Client: Which surface of the ferrous iron transporter FeoA-like domain-containing protein does my nanobody cover?

Target: MLANTGFLNQMLVAGTAQTIDHFPEGTVVEVHAIRGDRQLCKRIESMGLIPGKQVKVLKNRGRGLLLKCENTRLALRLSPAFVLEAVLPDS

Starting nanobody: QVQLVESGGGLVQTGGSLRLSCAASGRTSSIYDMGWFRQAPGKEREFVSSILWRVGRTFYANSVKGRFTISRDNAKNTVYLQMNSLKAEDTAVYYCAASNSPIGDYYSPEDYNYWGQGTQVTVSS

Modelled complex:
């Protein structure tokens, strides 16, 4: 996935990677990057949250999110040591 | 391919400061994160700090929190490590590293694909 950022980055929400909690409820996003310890990354991958996958944000309570990934609802709890980056798919 | 070049190392007294720089060139659009590792003689290379290239989130080893600050300059494709309140235990070769993988552990050296040649930091009492 290529980042398309202009030299002014202000107002560049589409195509700019943000942490998943930045996106409001109802938004469909594409997973861009995942960072965390090895075990956590493996658990996230097993839930189907891999780079390139599209998911819908069903609930967003900051650190607690409910995502829809295909036919599955996934509860995700963010922490300082775990980052899921996403982009809007229609950049 | 990405090339990384560190600079800014040197000899400093305990309590002093140094600022390391790491300039990236080549296919820098493929970088997901950059970071700093260090290696003292006879020890394994250890994580110091990293920064996520696009979102700017930073991470630090507990031993350097509050003393070291990582930052980036996107226009120069450069990351910096500001090292304050240096201790003898900080003496090591400092390596810049970059990852081109969208998923991985930001603490582990094996998740980084590109490495610089290293710059020596020596803290004397």
């Amino acid at each position: 996935m290529l980042a398309n950022t202009g030299f002014l980055n202000q107002m560049l929400v589409a195509g700019t990677a943000q942490t998943i909690d930045h996106f409001p409820e109802g938004t469909v996003v594409e997973v861009h990057a995942i960072r965390g310890d090895r075990q956590l990354c493996k658990r996230i991958e097993s839930m189907g949250l891999i780079p390139g996958k599209q998911v819908k944000v069903l609930k967003n309570r900051g650190r607690g999110l409910l995502l829809k990934c295909e036919n599955t609802r996934l509860a995700l709890r963010l922490s300082p040591a775990f980052v899921l980056e996403a982009v809007l798919p229609d950049s | 391919q990405v090339q990384l070049v560190e600079s800014g190392g040197g000899l400093v007294q305990t309590g002093g400061s140094l600022r390391l720089s790491c300039a990236a060139s080549g296919r820098t659009s493929s970088i997901y994160d950059m970071g700093w590792f260090r290696q003292a003689p006879g020890k394994e290379r250890e994580f110091v700090s990293s920064i996520l290239w696009r979102v700017g989130r930073t991470f630090y080893a507990n031993s350097v929190k509050g003393r070291f600050t990582i930052s980036r300059d996107n226009a120069k494709n450069t990351v910096y490590l500001q090292m304050n309140s240096l201790k003898a235990e900080d003496t090591a070769v400092y390596y810049c590293a970059a990852s081109n993988s969208p998923i991985g552990d930001y603490y582990s050296p094996e998740d980084y694909n590109y490495w610089g040649q290293g710059t020596q930091v020596t803290v004397s009492s």

Consultant: It covers several strands, nearby loops and one side of a helix. CDR2 lies over the target's Ala17, Val83 and Glu85, CDR3 follows Ile34 and Arg35 toward the helix, and CDR1 also reaches Arg35. All structures and outcomes here are computed, not measured. Numbering is sequential along each chain, with no antibody scheme, and each variant is compared with the parent sequence, the best design so far.

Client: In CDR3, Gly104 makes a backbone-to-backbone hydrogen bond with the target's Ile34. What does G104I do?

Consultant: Predicted affinity is far lower, and no reliable binding arrangement emerges. A branched side chain probably prevents the two backbones from approaching closely.

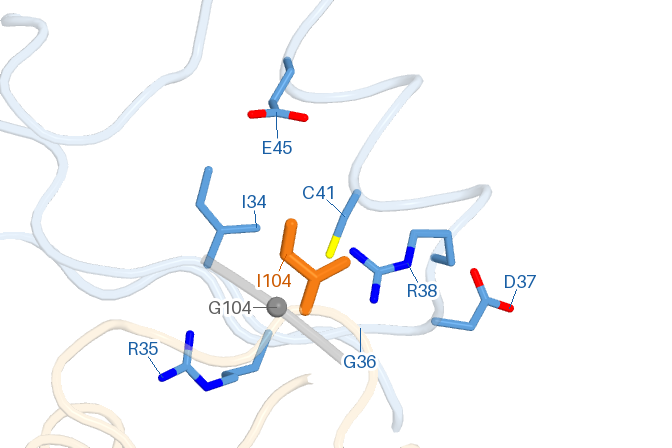
G104I is shown near target Ile34, Arg35 and Cys41, with the old side chain gray, the new one orange and target residues blue. Here and below, any dashes link polar atoms that lie close in one sampled model; the text goes by what most predictions agree on, which may be fewer bonds.

Client: Val55 in CDR2 rests against the target's Ala17, Gln18 and Glu85. How about V55S?

Consultant: Predicted affinity is about the same, so valine stays. Serine gives up Ala17 and Gln18 but hydrogen-bonds to Glu85, which the binder's Leu52 now touches too. These gains may offset the lost packing.

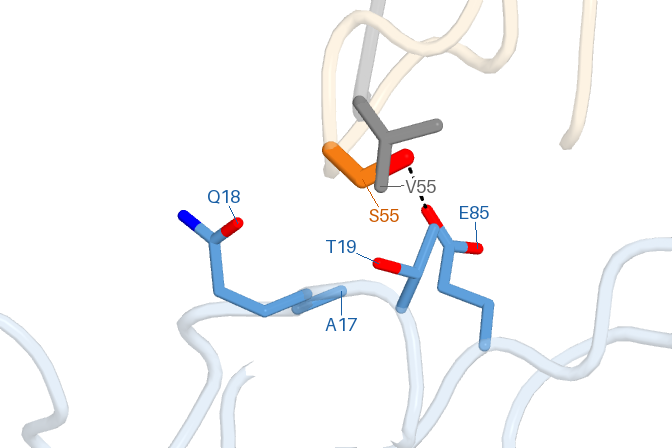
V55S is shown with target Ala17, Gln18 and Glu85.

Client: And V55G, removing that side chain altogether?

Consultant: Again, predicted affinity holds roughly level, and the parent sequence stands. Glycine only grazes Ala17 and Glu85, while the binder's Leu52 trades target Val83 for Glu85. The valine side chain seems to contribute little.

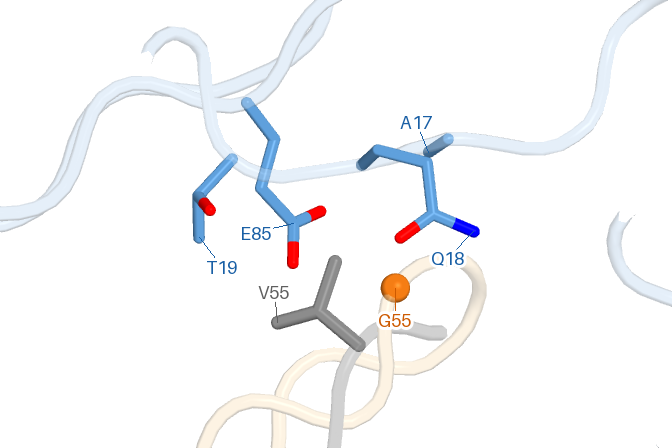
V55G is shown with target Ala17, Gln18 and Glu85.

Client: Back at Gly104 and its bond to target Ile34, what about G104Y?

Consultant: This gives much lower predicted affinity, with no trustworthy placement of the nanobody. A flat ring fares like a branched chain, suggesting that the position needs glycine's small size or backbone freedom.

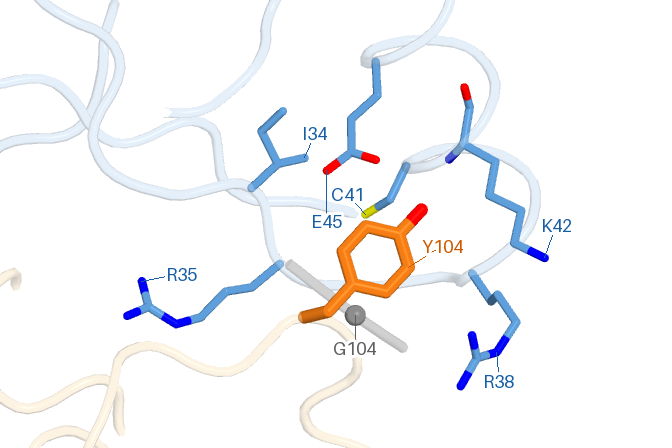
G104Y appears beside target Ile34, Arg38 and Cys41.

Client: Ser101 in CDR3 has a backbone hydrogen bond with the target's Arg35. What happens with S101Y?

Consultant: Predicted affinity falls sharply. The complex is too uncertain to read contacts from, but tyrosine may crowd the loop around Arg35.

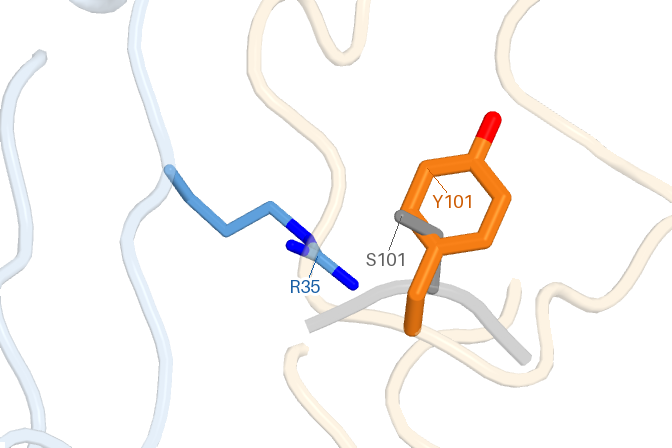
S101Y appears beside target Arg35.

Client: Arg57 in CDR2 lies against the target's Val83. How does R57F fare?

Consultant: Predicted affinity is higher, and this variant becomes the parent sequence. Phenylalanine keeps Val83 and adds target Thr19, and a ring plausibly suits their methyl groups better than a charged side chain does. In CDR3, Asp105 shifts from target Asp37 to Arg38, and the binder's Tyr107 gains a hydrogen bond to Asp37.

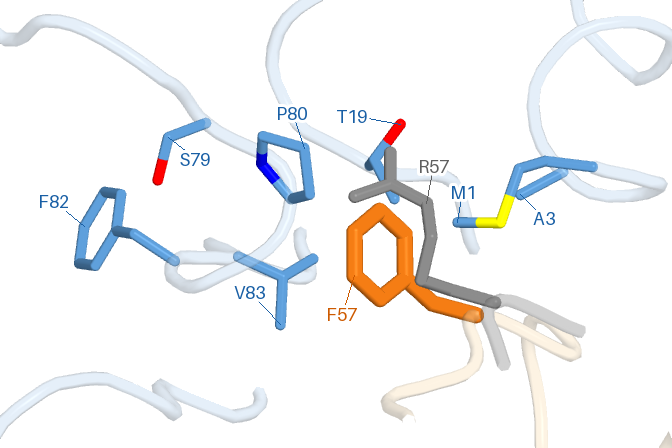
R57F is drawn with target Thr19, Phe82 and Val83.

Client: Ile103 in CDR3 touches the target's Ile34, Cys41 and Glu45. What follows from I103P?

Consultant: A far lower predicted affinity, without a dependable model of the complex. Proline restricts the backbone and has less reach, so it may distort the loop and leave that patch uncovered.

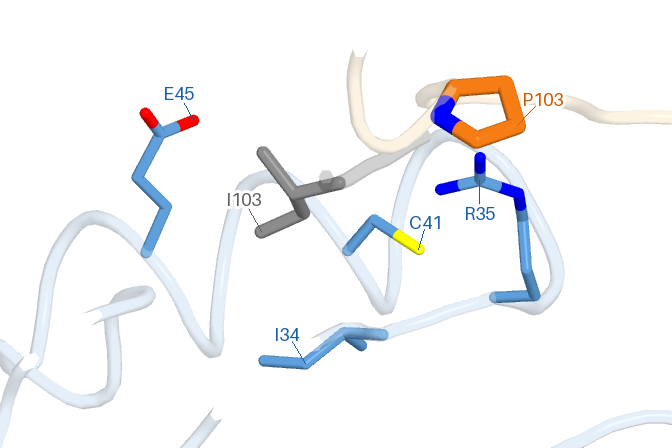
I103P is drawn with target Ile34, Cys41 and Glu45.

Client: The binder's Phe57 now contacts target Thr19 and Val83. What about F57I?

Consultant: Predicted affinity is lower. Isoleucine retains only Val83, and the binder's Phe59 loses contact with target Arg35. Being hydrophobic is apparently insufficient without the ring's reach or flat face.

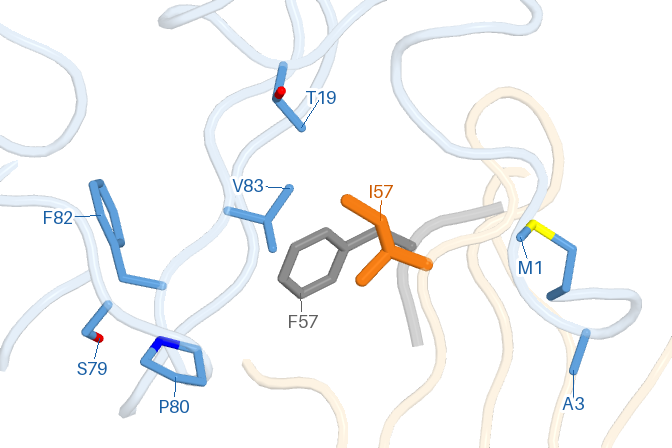
F57I is shown near target Thr19, Phe82 and Val83.

Client: And F57K, against the same two residues?

Consultant: It also lowers predicted affinity, so phenylalanine stays. Lysine touches Val83 but misses Thr19, and among other shifts, the binder's Phe59 loses target Arg35 and Ala81. Like the original arginine, a flexible, charged chain seems less suited to this patch.

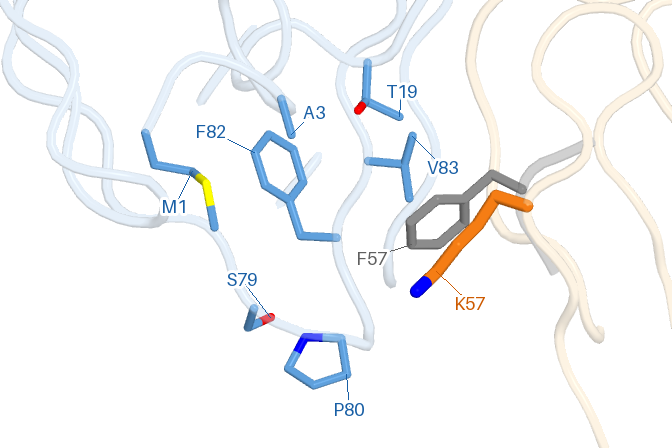
F57K is shown near target Thr19, Phe82 and Val83.

Client: Asp33 in CDR1 forms a salt bridge with the target's Arg35. What does D33W do?

Consultant: The variant has far lower predicted affinity and no convincing bound arrangement. Tryptophan removes the complementary charge and adds considerable bulk, and either could be responsible.

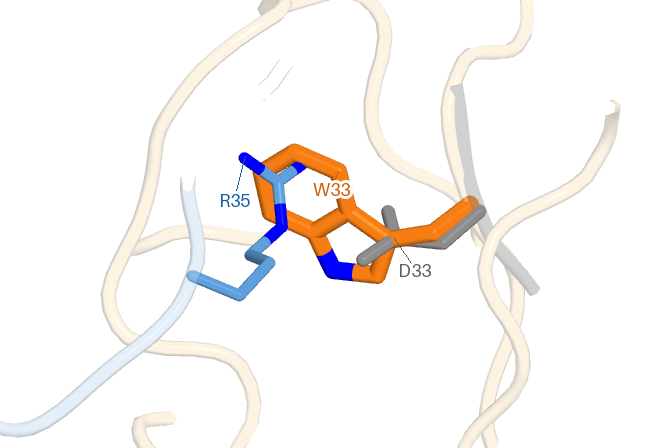
D33W is shown next to target Arg35.

Client: Returning to Ile103, on the target's Ile34, Cys41 and Glu45, how does I103F compare?

Consultant: Predicted affinity rises, and the change joins R57F in the parent sequence. The ring keeps those contacts and reaches target Pro51, probably filling the space beside the helix more fully. The binder's Phe57 and Phe59 gain target Phe82, and its Ser99 hydrogen-bonds to Arg35. In exchange, Phe57 leaves target Thr19, Pro102 loses its bond to Arg35, and Asp111 loses its salt bridge to Arg38.

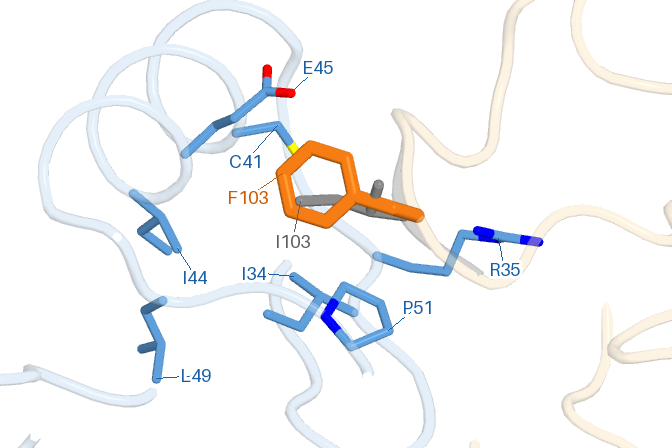
I103F appears among target Ile34, Cys41, Glu45 and Pro51.

Client: Arg54 in CDR2 now hydrogen-bonds to the backbone of the target's Gly15. What about R54T?

Consultant: Predicted affinity is much lower. Threonine touches target Ala17 instead, apparently too short to reach Gly15. The binder's Phe57 and Phe59 also lose Phe82, and its Tyr106 loses Arg35, so arginine may help position the wider interface.

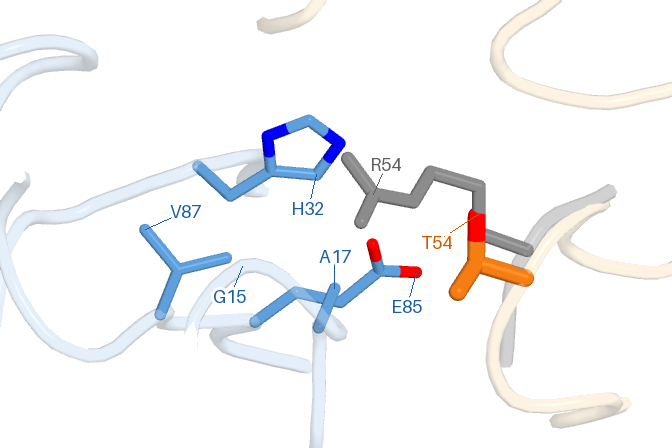
R54T appears near target Gly15, Ala17 and His32.

Client: Leu52 in CDR2 sits against the target's Val83 and Glu85. How does L52F turn out?

Consultant: It brings a large drop in predicted affinity, and the nanobody cannot be placed with confidence. The space that accommodates leucine may be too tight for a rigid ring.

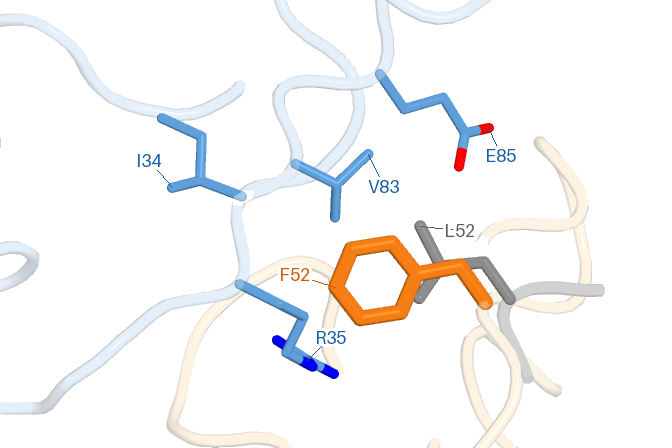
L52F is drawn with target Arg35, Val83 and Glu85.

Client: Phe59 in CDR2 contacts the target's Arg35, Ala81, Phe82 and Val83. What does F59L give?

Consultant: Far lower predicted affinity, with no well-defined complex to inspect. Leucine likely cannot span those residues as the broad aromatic face does.

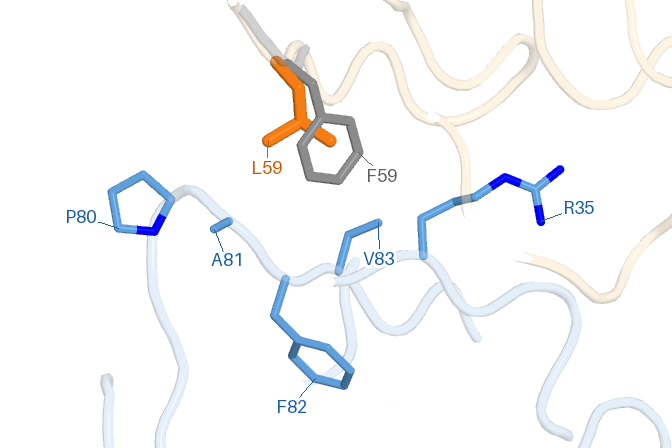
F59L is drawn with target Arg35, Ala81, Phe82 and Val83.

Client: Ser99 in CDR3 hydrogen-bonds to the target's Arg35. And S99T?

Consultant: Predicted affinity drops steeply. Threonine keeps a hydroxyl but only brushes Arg35. The binder's Phe57 and Phe59 lose target Phe82, and Phe59 loses Arg35, although other contacts appear, including Asp111's salt bridge to target Arg38. The extra methyl group may upset a close fit around Arg35.

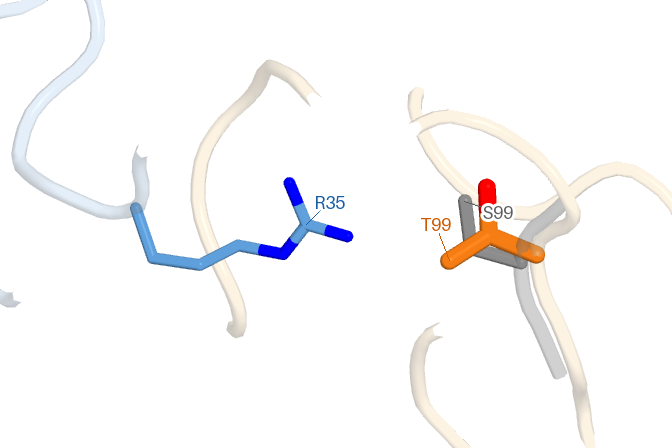
S99T is shown beside target Arg35.

Client: Pro102 in CDR3 pairs its backbone with the target's Ile34 and touches Pro51. What happens with P102A?

Consultant: There is little difference in predicted affinity, and proline is retained. Alanine preserves both contacts and adds a backbone hydrogen bond with target Arg35, while the binder's Ser99 loses its own bond there. The backbone seems to matter more than the ring. This also suggests that the lost hydrogen bond alone does not explain S99T.

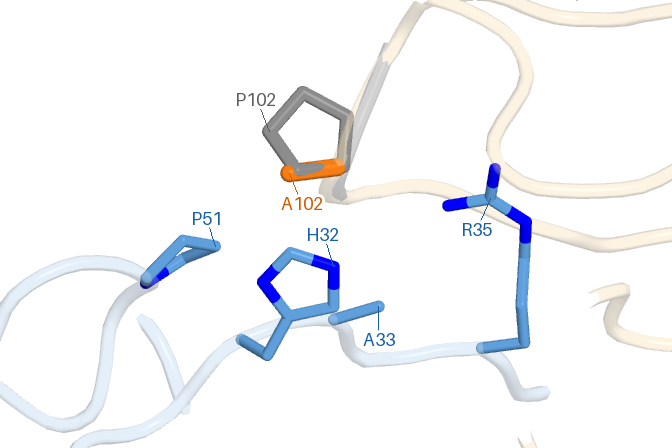
P102A is shown beside target Ala33, Arg35 and Pro51.

Client: The binder's Phe103 covers target Ile34, Cys41, Glu45 and Pro51. How about F103R?

Consultant: Predicted affinity ends up far lower. Arginine forms a salt bridge with Glu45 and a backbone hydrogen bond with Arg35, and keeps Pro51, but leaves Ile34 and Cys41. The binder's Phe57 and Phe59 also lose target Phe82, and Phe57 loses Pro80. The new charge pairing apparently cannot replace the nonpolar packing.

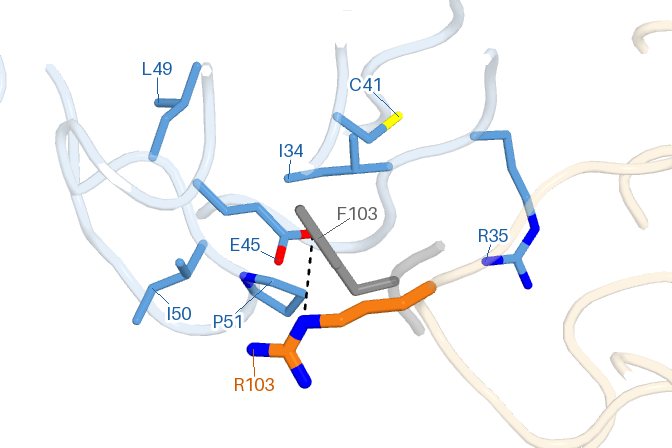
F103R appears among target Ile34, Cys41, Glu45 and Pro51.

Client: Which design is best overall?

Consultant: R57F/I103F, with far higher predicted affinity than the start and a confidently modelled interface.

Its sequence: QVQLVESGGGLVQTGGSLRLSCAASGRTSSIYDMGWFRQAPGKEREFVSSILWRVGFTFYANSVKGRFTISRDNAKNTVYLQMNSLKAEDTAVYYCAASNSPFGDYYSPEDYNYWGQGTQVTVSS

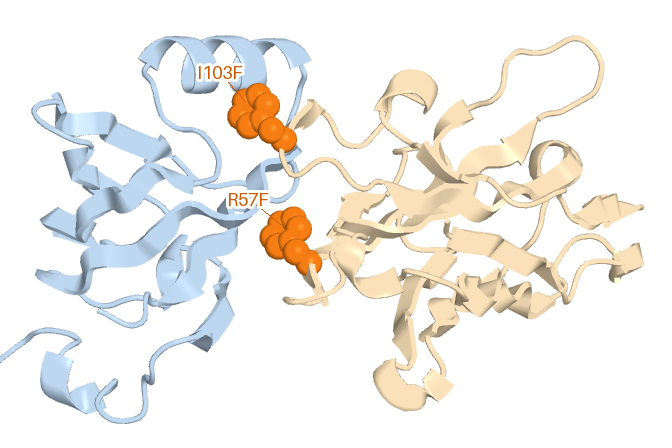
The whole final complex is shown with the target pale blue, the binder pale orange and the R57F/I103F side chains as orange spheres.

Client: So what does this target want from a binder?

Consultant: The predictions favor aromatic rings on two largely nonpolar patches: Phe103 against the target's Ile34, Cys41 and Pro51, and Phe57 with Phe59 over its stretch from Pro80 to Val83. Between them, they favor surrounding target Arg35 with an acidic Asp33 and small serines at 99 and 101, while the backbones of binder residues 102 and 104 pair with Ile34. A long Arg54 reaching the target's Gly15 is also preferred.

Binder position 55 tolerates serine or glycine, and 102 tolerates alanine. The predictions argue against extra bulk at 33, 52, 99, 101 and 104, and against replacing the rings with smaller aliphatic side chains or, at 57 and 103, positively charged ones.